# An antibody Fv against the quinol monooxygenase YgiN

The surface this antibody covers on YgiN, a quinol monooxygenase from Alphaproteobacteria, is mainly one face of a helix, together with the loop that follows it and part of a second helix. It mixes small side chains, which leave the backbone accessible, with long, charged arginines.

Target sequence: MYAVCVKFEIAAGQMAAFLPLVRTNAAASVRDEVGCHRFDVLTDATKPGQVFLYELYDDCAAFDVHLTTPHFHVFDDATNAMIVGKHLDLWDTVTP

Starting design: VH: QVQLQQSGAELVKPGASVKLSCKASGYTFTNYVMNWVRQRPEQGLEWIGWINTRYGRTQYNEKFKGKATLTTDTSSSTAYMQLSRLTSEDSAVYFCAREDDPFALGYWGQGTLVTVSA VL: DIVMTQSPATLSVTPGDRVSLSCRASQSVDFFLHWYQQKSHESPRLLIKYATTLESGIPSRFSGSGSGSDFTLSINSVEPEDVGVYYCQNSYGGSYTFGAGTKLELK

Here is the predicted structure of the unmutated complex.
């Protein structure tokens, strides 16, 4: 399994608009991508403006497919201006 | 221009099967999920199911399992729904509807009237 | 199965009125709620997606609010062309359900 962890910092006042978009991309990824097994959206009341994604794919190639999907591009285009910080952390080995 | 052109009206006998078509144009067929929706006379909308046009994966409303079968032909950009063992309860207008953004039905065909008459 | 309950069943209005249409889910559907308009003898038209996002080309007098299990479609100044039936649809968990609809008509 290939894990993708994303940490977003969201612009002030943009969380209410951002969350439906990221949760829709998460649900579409699991529904429509045979290589996407999990896509969790994490928030914490003590961490305002932060959203963390935990994504599991078959392998790196399956993640590359995710980046080409229409639902990813809809998300990416709609949210780009809301994001003030983004950190991507990739892991090639997942031990349950 | 996104267009969904549905097949013509059907008049069929109880117990028969019918296969409805929805021909898509103006976009890449395999990029968008196709849905089917029923509307019986003077009633609301009922979701039948969706088909992922790239991989052929389906999800059905439990009410329509065993009744409806969704398929596609990617070479002709056409979605199909077969309805089996028809009864008068199945008389309705049947829509195909393409998702634009995921889960939201942004584009609709004109509907196909199916009449089941003894 | 998630049941979507719309109220009122029929709403009689005068042009210029501000109206609100209610949609309640039997369990939380989060933001996975969409609104449609169907005019007589037409196919449905998407108005609002993901509870609050206005679809491109839809007049700004339409708006959506709510999350979880209680949702509202608002028209801030009804036009005669807004006559029709309004449906909410949940998409939570990959299975969809429509409400029974609210008929909007002129007095």
């Amino acid at each position: 399994m290939y894990a993708v962890c994303v940490k977003f910092e969201i612009a002030a006042g943009q969380m209410a608009a951002f969350l439906p978009l990221v949760r829709t991309n998460a649900a579409a990824s699991v529904r429509d991508e045979v290589g996407c097994h999990r896509f969790d959206v994490l928030t914490d009341a003590t961490k305002p403006g932060q959203v963390f994604l935990y994504e599991l794919y078959d392998d790196c190639a399956a993640f590359d497919v995710h980046l080409t999907t229409p639902h990813f591009h809809v998300f990416d285009d709609a949210t780009n201006a809301m994001i003030v910080g983004k950190h991507l952390d990739l892991w090639d080995t997942v031990t349950p | 221009q996104v267009q969904l052109q549905q097949s013509g009206a059907e008049l069929v006998k109880p117990g028969a099967s019918v296969k409805l078509s929805c021909k898509a144009s103006g976009y890449t067929f395999t990029n968008y999920v196709m849905n089917w929706v029923r509307q019986r006379p003077e009633q609301g909308l009922e979701w039948i199911g969706w088909i992922n046009t790239r991989y052929g994966r389906t999800q059905y409303n439990e009410k329509f399992k065993g009744k409806a079968t969704l398929t596609t032909d990617t070479s002709s950009s056409t979605a199909y729904m077969q309805l089996s063992r028809l009864t008068s309860e199945d008389s309705a207008v049947y829509f195909c509807a393409r998702e634009d953004d995921p889960f939201a039905l942004g584009y609709w065909g004109q509907g196909t009237l199916v009449t089941v008459s003894a | 199965d998630i049941v979507m309950t719309q109220s009122p069943a029929t709403l009689s209005v005068t042009p210029g009125d501000r109206v609100s249409l209610s949609c309640r889910a039997s369990q939380s559907v989060d933001f996975f709620l969409h609104w449609y308009q169907q005019k007589s003898h037409e196919s449905p038209r998407l108005l609002i997606k993901y509870a609050t996002t206005l679809e491109s080309g839809i007049p700004s007098r339409f708006s959506g609010s709510g999350s979880g299990s209680d949702f509202t479609l608002s028209i801030n100044s009804v036009e005669p062309e807004d006559v029709g039936v309004y449906y909410c649809q949940n998409s939570y968990g990959g299975s969809y359900t429509f409400g029974a609809g609210t008929k909007l008509e002129l007095k």

Residues are numbered sequentially along each chain, rather than by an antibody numbering scheme. Binder residues are labelled VH or VL, and unlabelled residues belong to the target. All structures and outcomes here come from computational prediction and assessment of the interface, not from measurement.

At the start, VL lies along P20, R23, T24 and A27, while CDR-H3 covers T24, A27 and A28 and reaches H71 on the second helix. Both chains meet at R31, and CDR-H2 extends to V34 in the loop. Each mutant is compared with its parent, the best design up to that point.

## 1. VH V33→E

For binding to the target, VH V33→E is predicted to be strongly detrimental. In the parent, this CDR-H1 valine packs against R31, whereas the mutant yields no reliable model of the complex.

Glutamate might seem a natural partner for arginine, but R31 already forms a salt bridge with VH E99, and the acidic D32 is next door. The replacement probably trades a useful nonpolar contact for a surplus negative charge. The parent is kept.

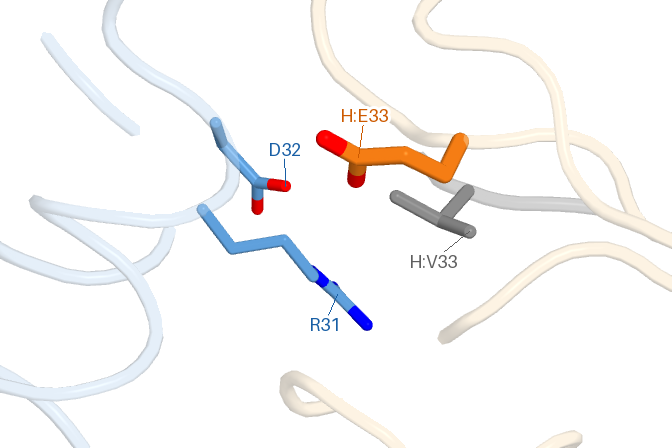
VH V33→E beside target R31 and D32, with the old side chain in gray, the new one in orange and target residues in blue. Here and below, any dashes link polar atoms that lie close in one sampled model; the text goes by what most predictions agree on, which may be fewer bonds.

## 2. VH N52→V

If VH N52→V is introduced, binding is predicted to improve. The CDR-H2 asparagine only grazes D32, whereas valine packs against it. Elsewhere, VL F32 loses its contact with A27.

Even a charged residue offers carbon atoms to pack on. A compact, branched side chain plausibly fits here better than an amide, which is costly to strip of water when it gains no hydrogen bond. This mutant becomes the parent.

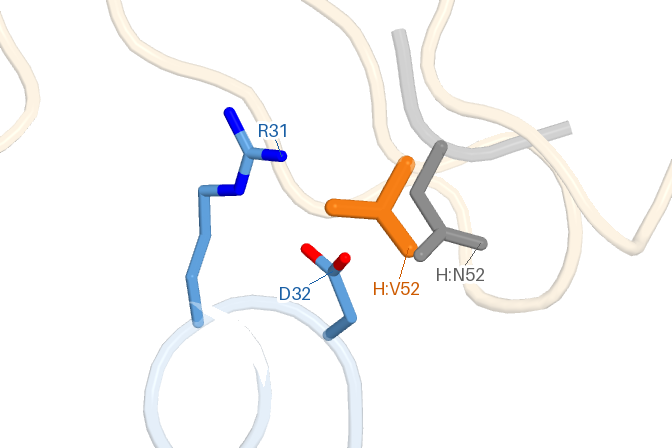
VH N52→V with target R31 and D32.

## 3. VH Y55→P and R57→W

The variant carrying VH Y55→P and R57→W is expected to bind far less strongly. In the parent's CDR-H2, VH Y55 packs on V34 and VH R57 hydrogen-bonds to the backbone of V30 and R31. The mutant cannot be placed on the target with confidence.

Carbonyl groups near the end of a helix are good acceptors for arginine, and tryptophan is a poor substitute as a donor. Proline, meanwhile, removes the aromatic ring and restricts the loop. Either replacement could be responsible, and neither is kept.

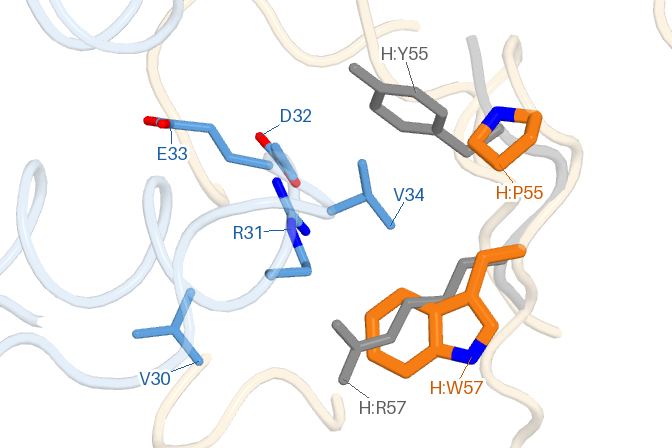
VH Y55→P and R57→W, laid onto the parent's pose, with target V30, R31, D32, E33 and V34.

## 4. VH F103→N

VH F103→N leaves the Fv a much weaker binder in the prediction. The CDR-H3 phenylalanine lies across T24, A27, A28 and R31, and with asparagine no dependable pose emerges.

The two alanines make a low, nonpolar patch on the helix that a broad ring can cover. A small polar amide would presumably leave much of that patch bare. The phenylalanine stays.

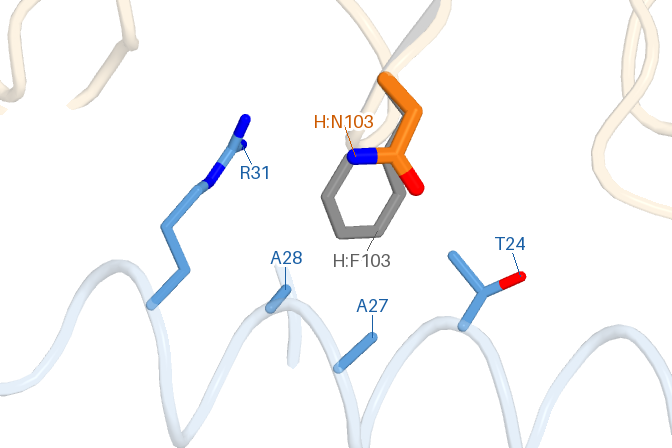
VH F103→N, laid onto the parent's pose, with target T24, A27, A28 and R31.

## 5. VH W50→E and Y55→H

Together, VH W50→E and Y55→H are computed to disfavor complex formation heavily. The parent packs VH W50 against R31 and VH Y55 against V34, but the mutant's position on the target is uncertain.

An indole ring offers arginine a broad, electron-rich face, which glutamate cannot provide. Histidine is also smaller and more polar than the tyrosine it replaces. This mutant does not separate the two effects, and the parent is retained.

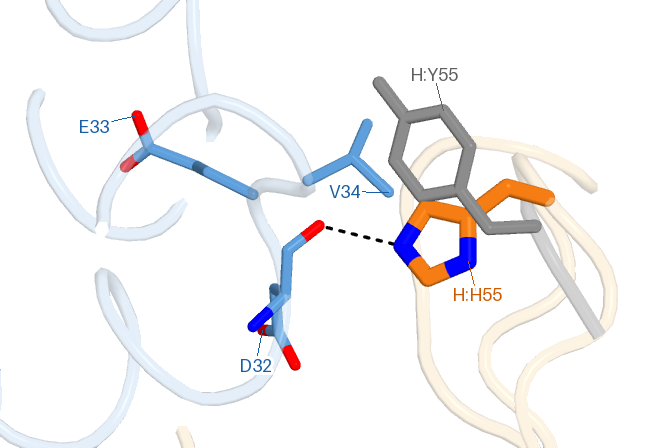
VH Y55→H with target D32, E33 and V34.

## 6. VH Y55→L and R57→Y

In the model, the mutant with VH Y55→L and R57→Y looks like a large step backward. No credible complex is obtained to replace the parent's packing on V34 and its hydrogen bonds to the V30 and R31 backbone.

Leucine is in principle a reasonable neighbor for valine, so suspicion falls on losing the arginine, whose reach and several donor groups tyrosine cannot match. That remains an inference, since every change at VH 57 comes with one at VH 55. Both replacements are dropped.

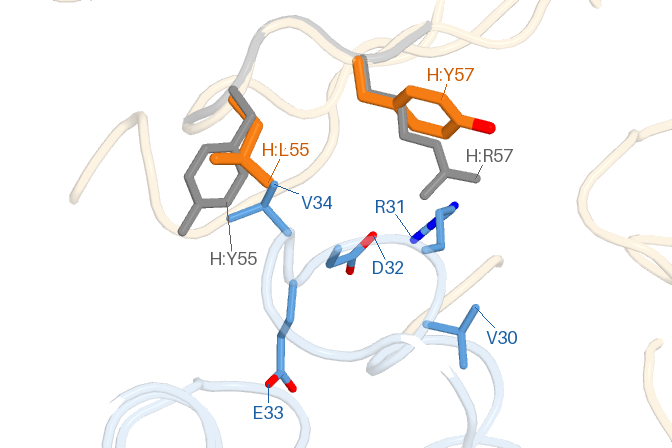
VH Y55→L and R57→Y, laid onto the parent's pose, with target V30, R31, D32, E33 and V34.

## 7. VL G94→Y

VL G94→Y is predicted to benefit binding. The glycine in CDR-L3 makes no consistent contact with the target. Tyrosine packs on A27 and R31 and hydrogen-bonds to the backbone of A27.

The ring appears to fill unused space beside the arginine, while the small side chain of A27 lets the tyrosine approach the main chain. This mutant is the new parent.

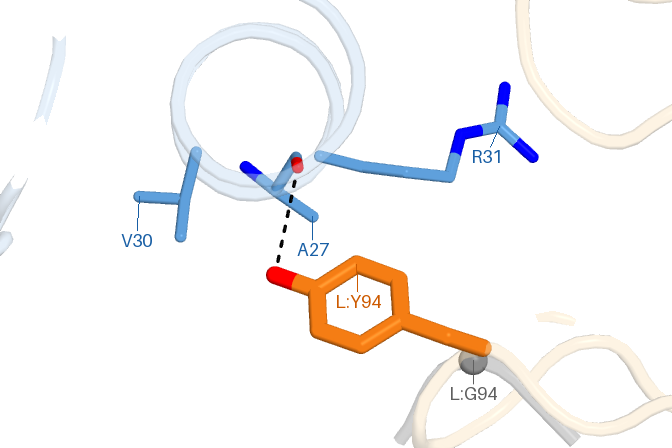
VL G94→Y with target A27, V30 and R31.

## 8. VL Y94→W

With VL Y94→W, computed binding stays about the same. Tryptophan gives up the hydrogen bond and the packing at A27, keeps contact with R31 and adds packing on V30.

The hydrogen bond is thus apparently dispensable when a larger ring covers other surface. What the two residues share is an aromatic group against R31. With no clear gain, tyrosine is retained.

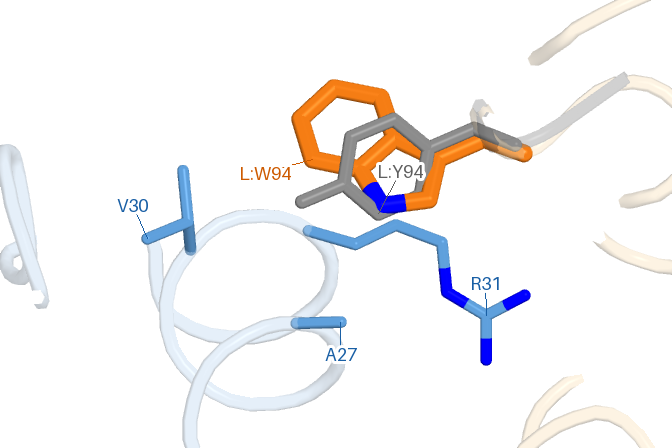
VL Y94→W with target A27, V30 and R31.

## 9. VH P102→G

The VH P102→G variant is predicted to bind much less strongly. This CDR-H3 proline packs on T24, A28 and H71, bridging the two helices. Glycine loses those contacts and merely brushes R31, and VH V52 no longer packs on D32.

Proline supplies both a nonpolar ring and a constrained backbone. Glycine probably leaves a gap and loosens the loop that also carries VH F103. The parent stands.

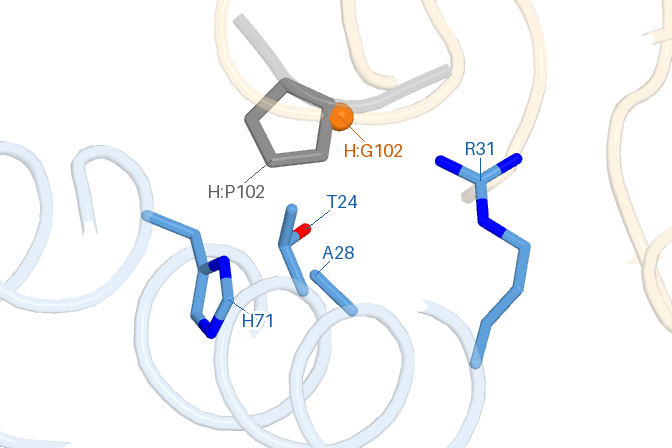
VH P102→G with target T24, A28, R31 and H71.

## 10. VL D30→G

VL D30→G makes for a far weaker binder in the model. The CDR-L1 aspartate forms a salt bridge with R23, while glycine has no lasting contact. The packing of VH P102 on H71 disappears as well.

The ion pair seems to secure this end of the interface, and the distant loss suggests that the Fv shifts without it. The aspartate is kept.

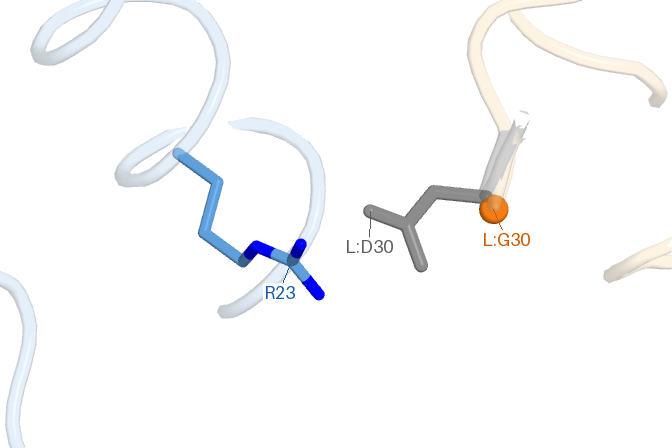
VL D30→G with target R23.

## 11. VL Y50→Q

VL Y50→Q is expected to disfavor complex formation. Tyrosine in CDR-L2 packs on T24, which glutamine hardly reaches. VL F32 regains contact with A27, but VH V52 loses its packing on D32.

A flat, rigid ring probably covers the threonine better than a flexible polar chain does. The parent is unchanged.

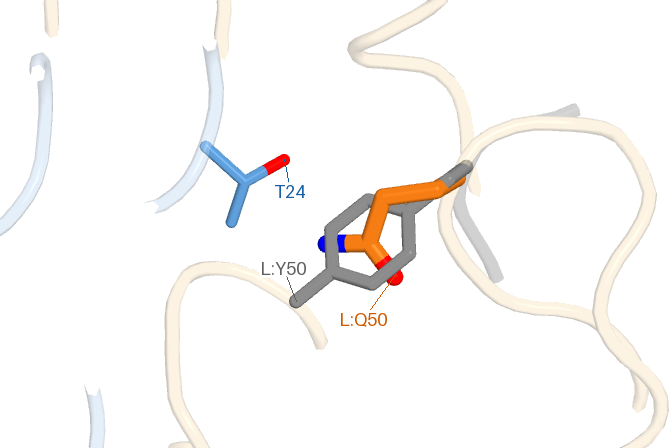
VL Y50→Q with target T24.

## 12. VH W50→D

The VH W50→D mutant looks like a major setback for predicted binding. The tryptophan's packing on R31 gives way to a complex that cannot be modelled reliably.

Here VH 50 changes alone, so an acid at this position is enough to spoil the prediction. Together with the glutamates tried at VH 33 and VH 50, this suggests that R31 needs nonpolar and aromatic walls more than another counter-charge. Tryptophan stays.

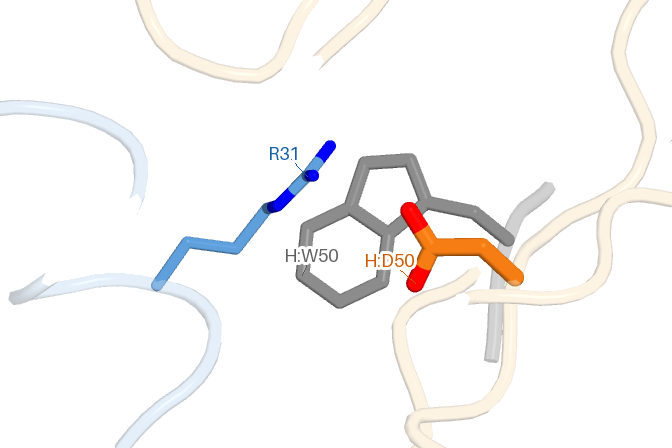
VH W50→D with target R31.

## 13. VH N31→I and VL F32→H

The combination of VH N31→I and VL F32→H is predicted to be detrimental. Isoleucine in CDR-H1 packs on P70, as asparagine does. Histidine in CDR-L1 makes only marginal contact with T24, where phenylalanine packs, and the contact between VH V52 and D32 is lost.

Thinner cover over T24 is a plausible cause, echoing VL Y50→Q, although neither replacement is tested alone. Neither is carried forward.

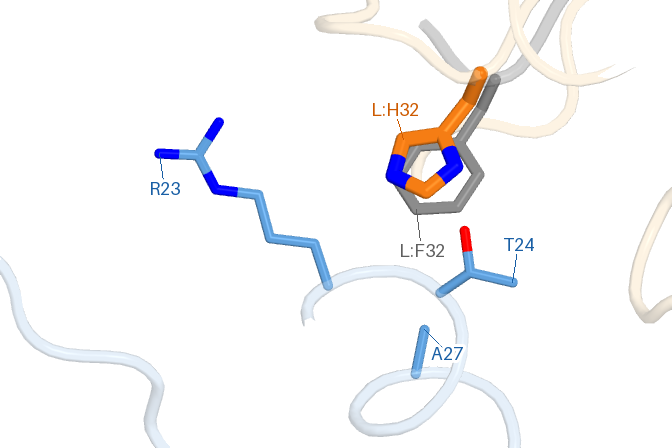
VL F32→H with target R23, T24 and A27.

## 14. VL Y94→D

If VL Y94→D is introduced, binding is expected to weaken. Aspartate makes no stable contact, forfeiting the tyrosine's packing on A27 and R31 and its backbone hydrogen bond. Renewed packing of VL F32 on A27 does not make up the difference.

Glycine and aspartate both fare worse here than tyrosine, while tryptophan matches it, which points to a need for reach and aromatic surface. The parent is kept.

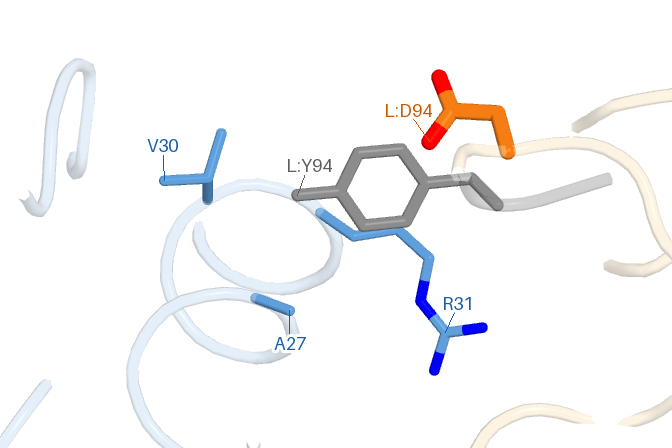
VL Y94→D with target A27, V30 and R31.

## 15. VH D100→H and VL F31→H

The variant with VH D100→H and VL F31→H is predicted to bind more strongly. In CDR-L1, the phenylalanine packs on P20 and R23. Histidine lets go of R23 but still packs on P20, and it adds hydrogen bonds to the P20 backbone and to T24. VL F32 again packs on A27.

Imidazole combines a flat ring with polar nitrogens, which seems to suit this spot. In CDR-H3, neither residue at VH 100 contacts the target steadily, but removing a negative charge could act indirectly, so the gain cannot be assigned to one replacement. Both pass into the new parent.

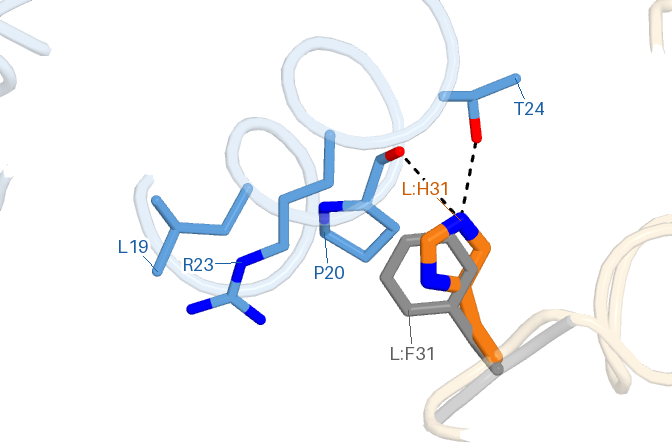
VL F31→H with target L19, P20, R23 and T24.

## 16. VL Y96→F

VL Y96→F leaves the Fv about as good a binder in the prediction. The CDR-L3 tyrosine hydrogen-bonds to R31, whereas phenylalanine, lacking the hydroxyl, makes only slight contact.

The contacts do not explain why this loss costs so little, though R31 does have other partners, including VH E99. Tyrosine is retained.

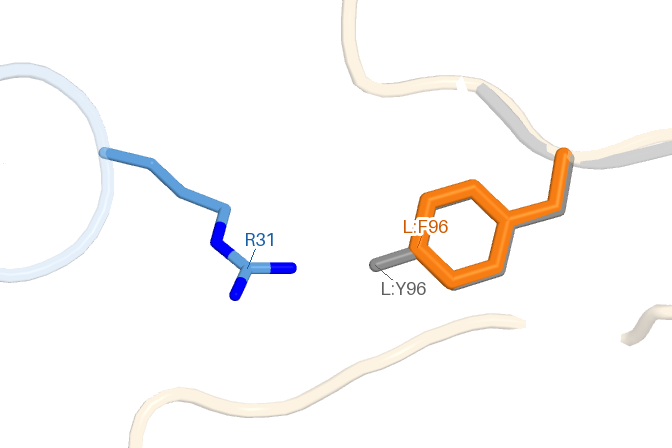
VL Y96→F with target R31.

## The resulting design

The best design is the mutant from section 15, which carries VH N52→V and D100→H with VL F31→H and G94→Y. Its interface is modelled with confidence, and its predicted binding is far better than that of the starting design.

Final design: VH: QVQLQQSGAELVKPGASVKLSCKASGYTFTNYVMNWVRQRPEQGLEWIGWIVTRYGRTQYNEKFKGKATLTTDTSSSTAYMQLSRLTSEDSAVYFCAREHDPFALGYWGQGTLVTVSA VL: DIVMTQSPATLSVTPGDRVSLSCRASQSVDHFLHWYQQKSHESPRLLIKYATTLESGIPSRFSGSGSGSDFTLSINSVEPEDVGVYYCQNSYGYSYTFGAGTKLELK

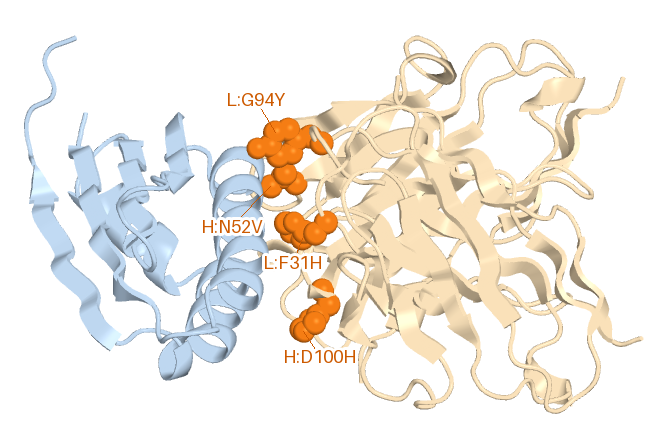
The whole final complex, with the target in pale blue, the binder in pale orange and side chains that differ from the start as orange spheres.

## What the target wants from a binder

The predictions favor enclosing R31 with nonpolar and aromatic side chains at VH V33, W50 and F103, around its salt bridge to VH E99. A large aromatic at VL 94, either tyrosine or tryptophan, extends that enclosure, while the hydroxyl of VL Y96 appears optional.

Along the helix, they favor rings over T24, A27 and A28: VH P102 and F103, VL Y50 and probably VL F32. R23 calls for the acid at VL D30. Histidine at VL 31 fits P20 and T24, although its benefit is seen only together with VH H100. At the other end, the models prefer valine at VH 52 against D32, with VH Y55 on V34 and VH R57 donating to the backbone, though the separate worth of those last two is unresolved.

The changes to avoid, on these predictions, are extra acids around R31, glycine in place of VH P102 or VL D30, and smaller polar side chains that give up aromatic packing without gaining hydrogen bonds.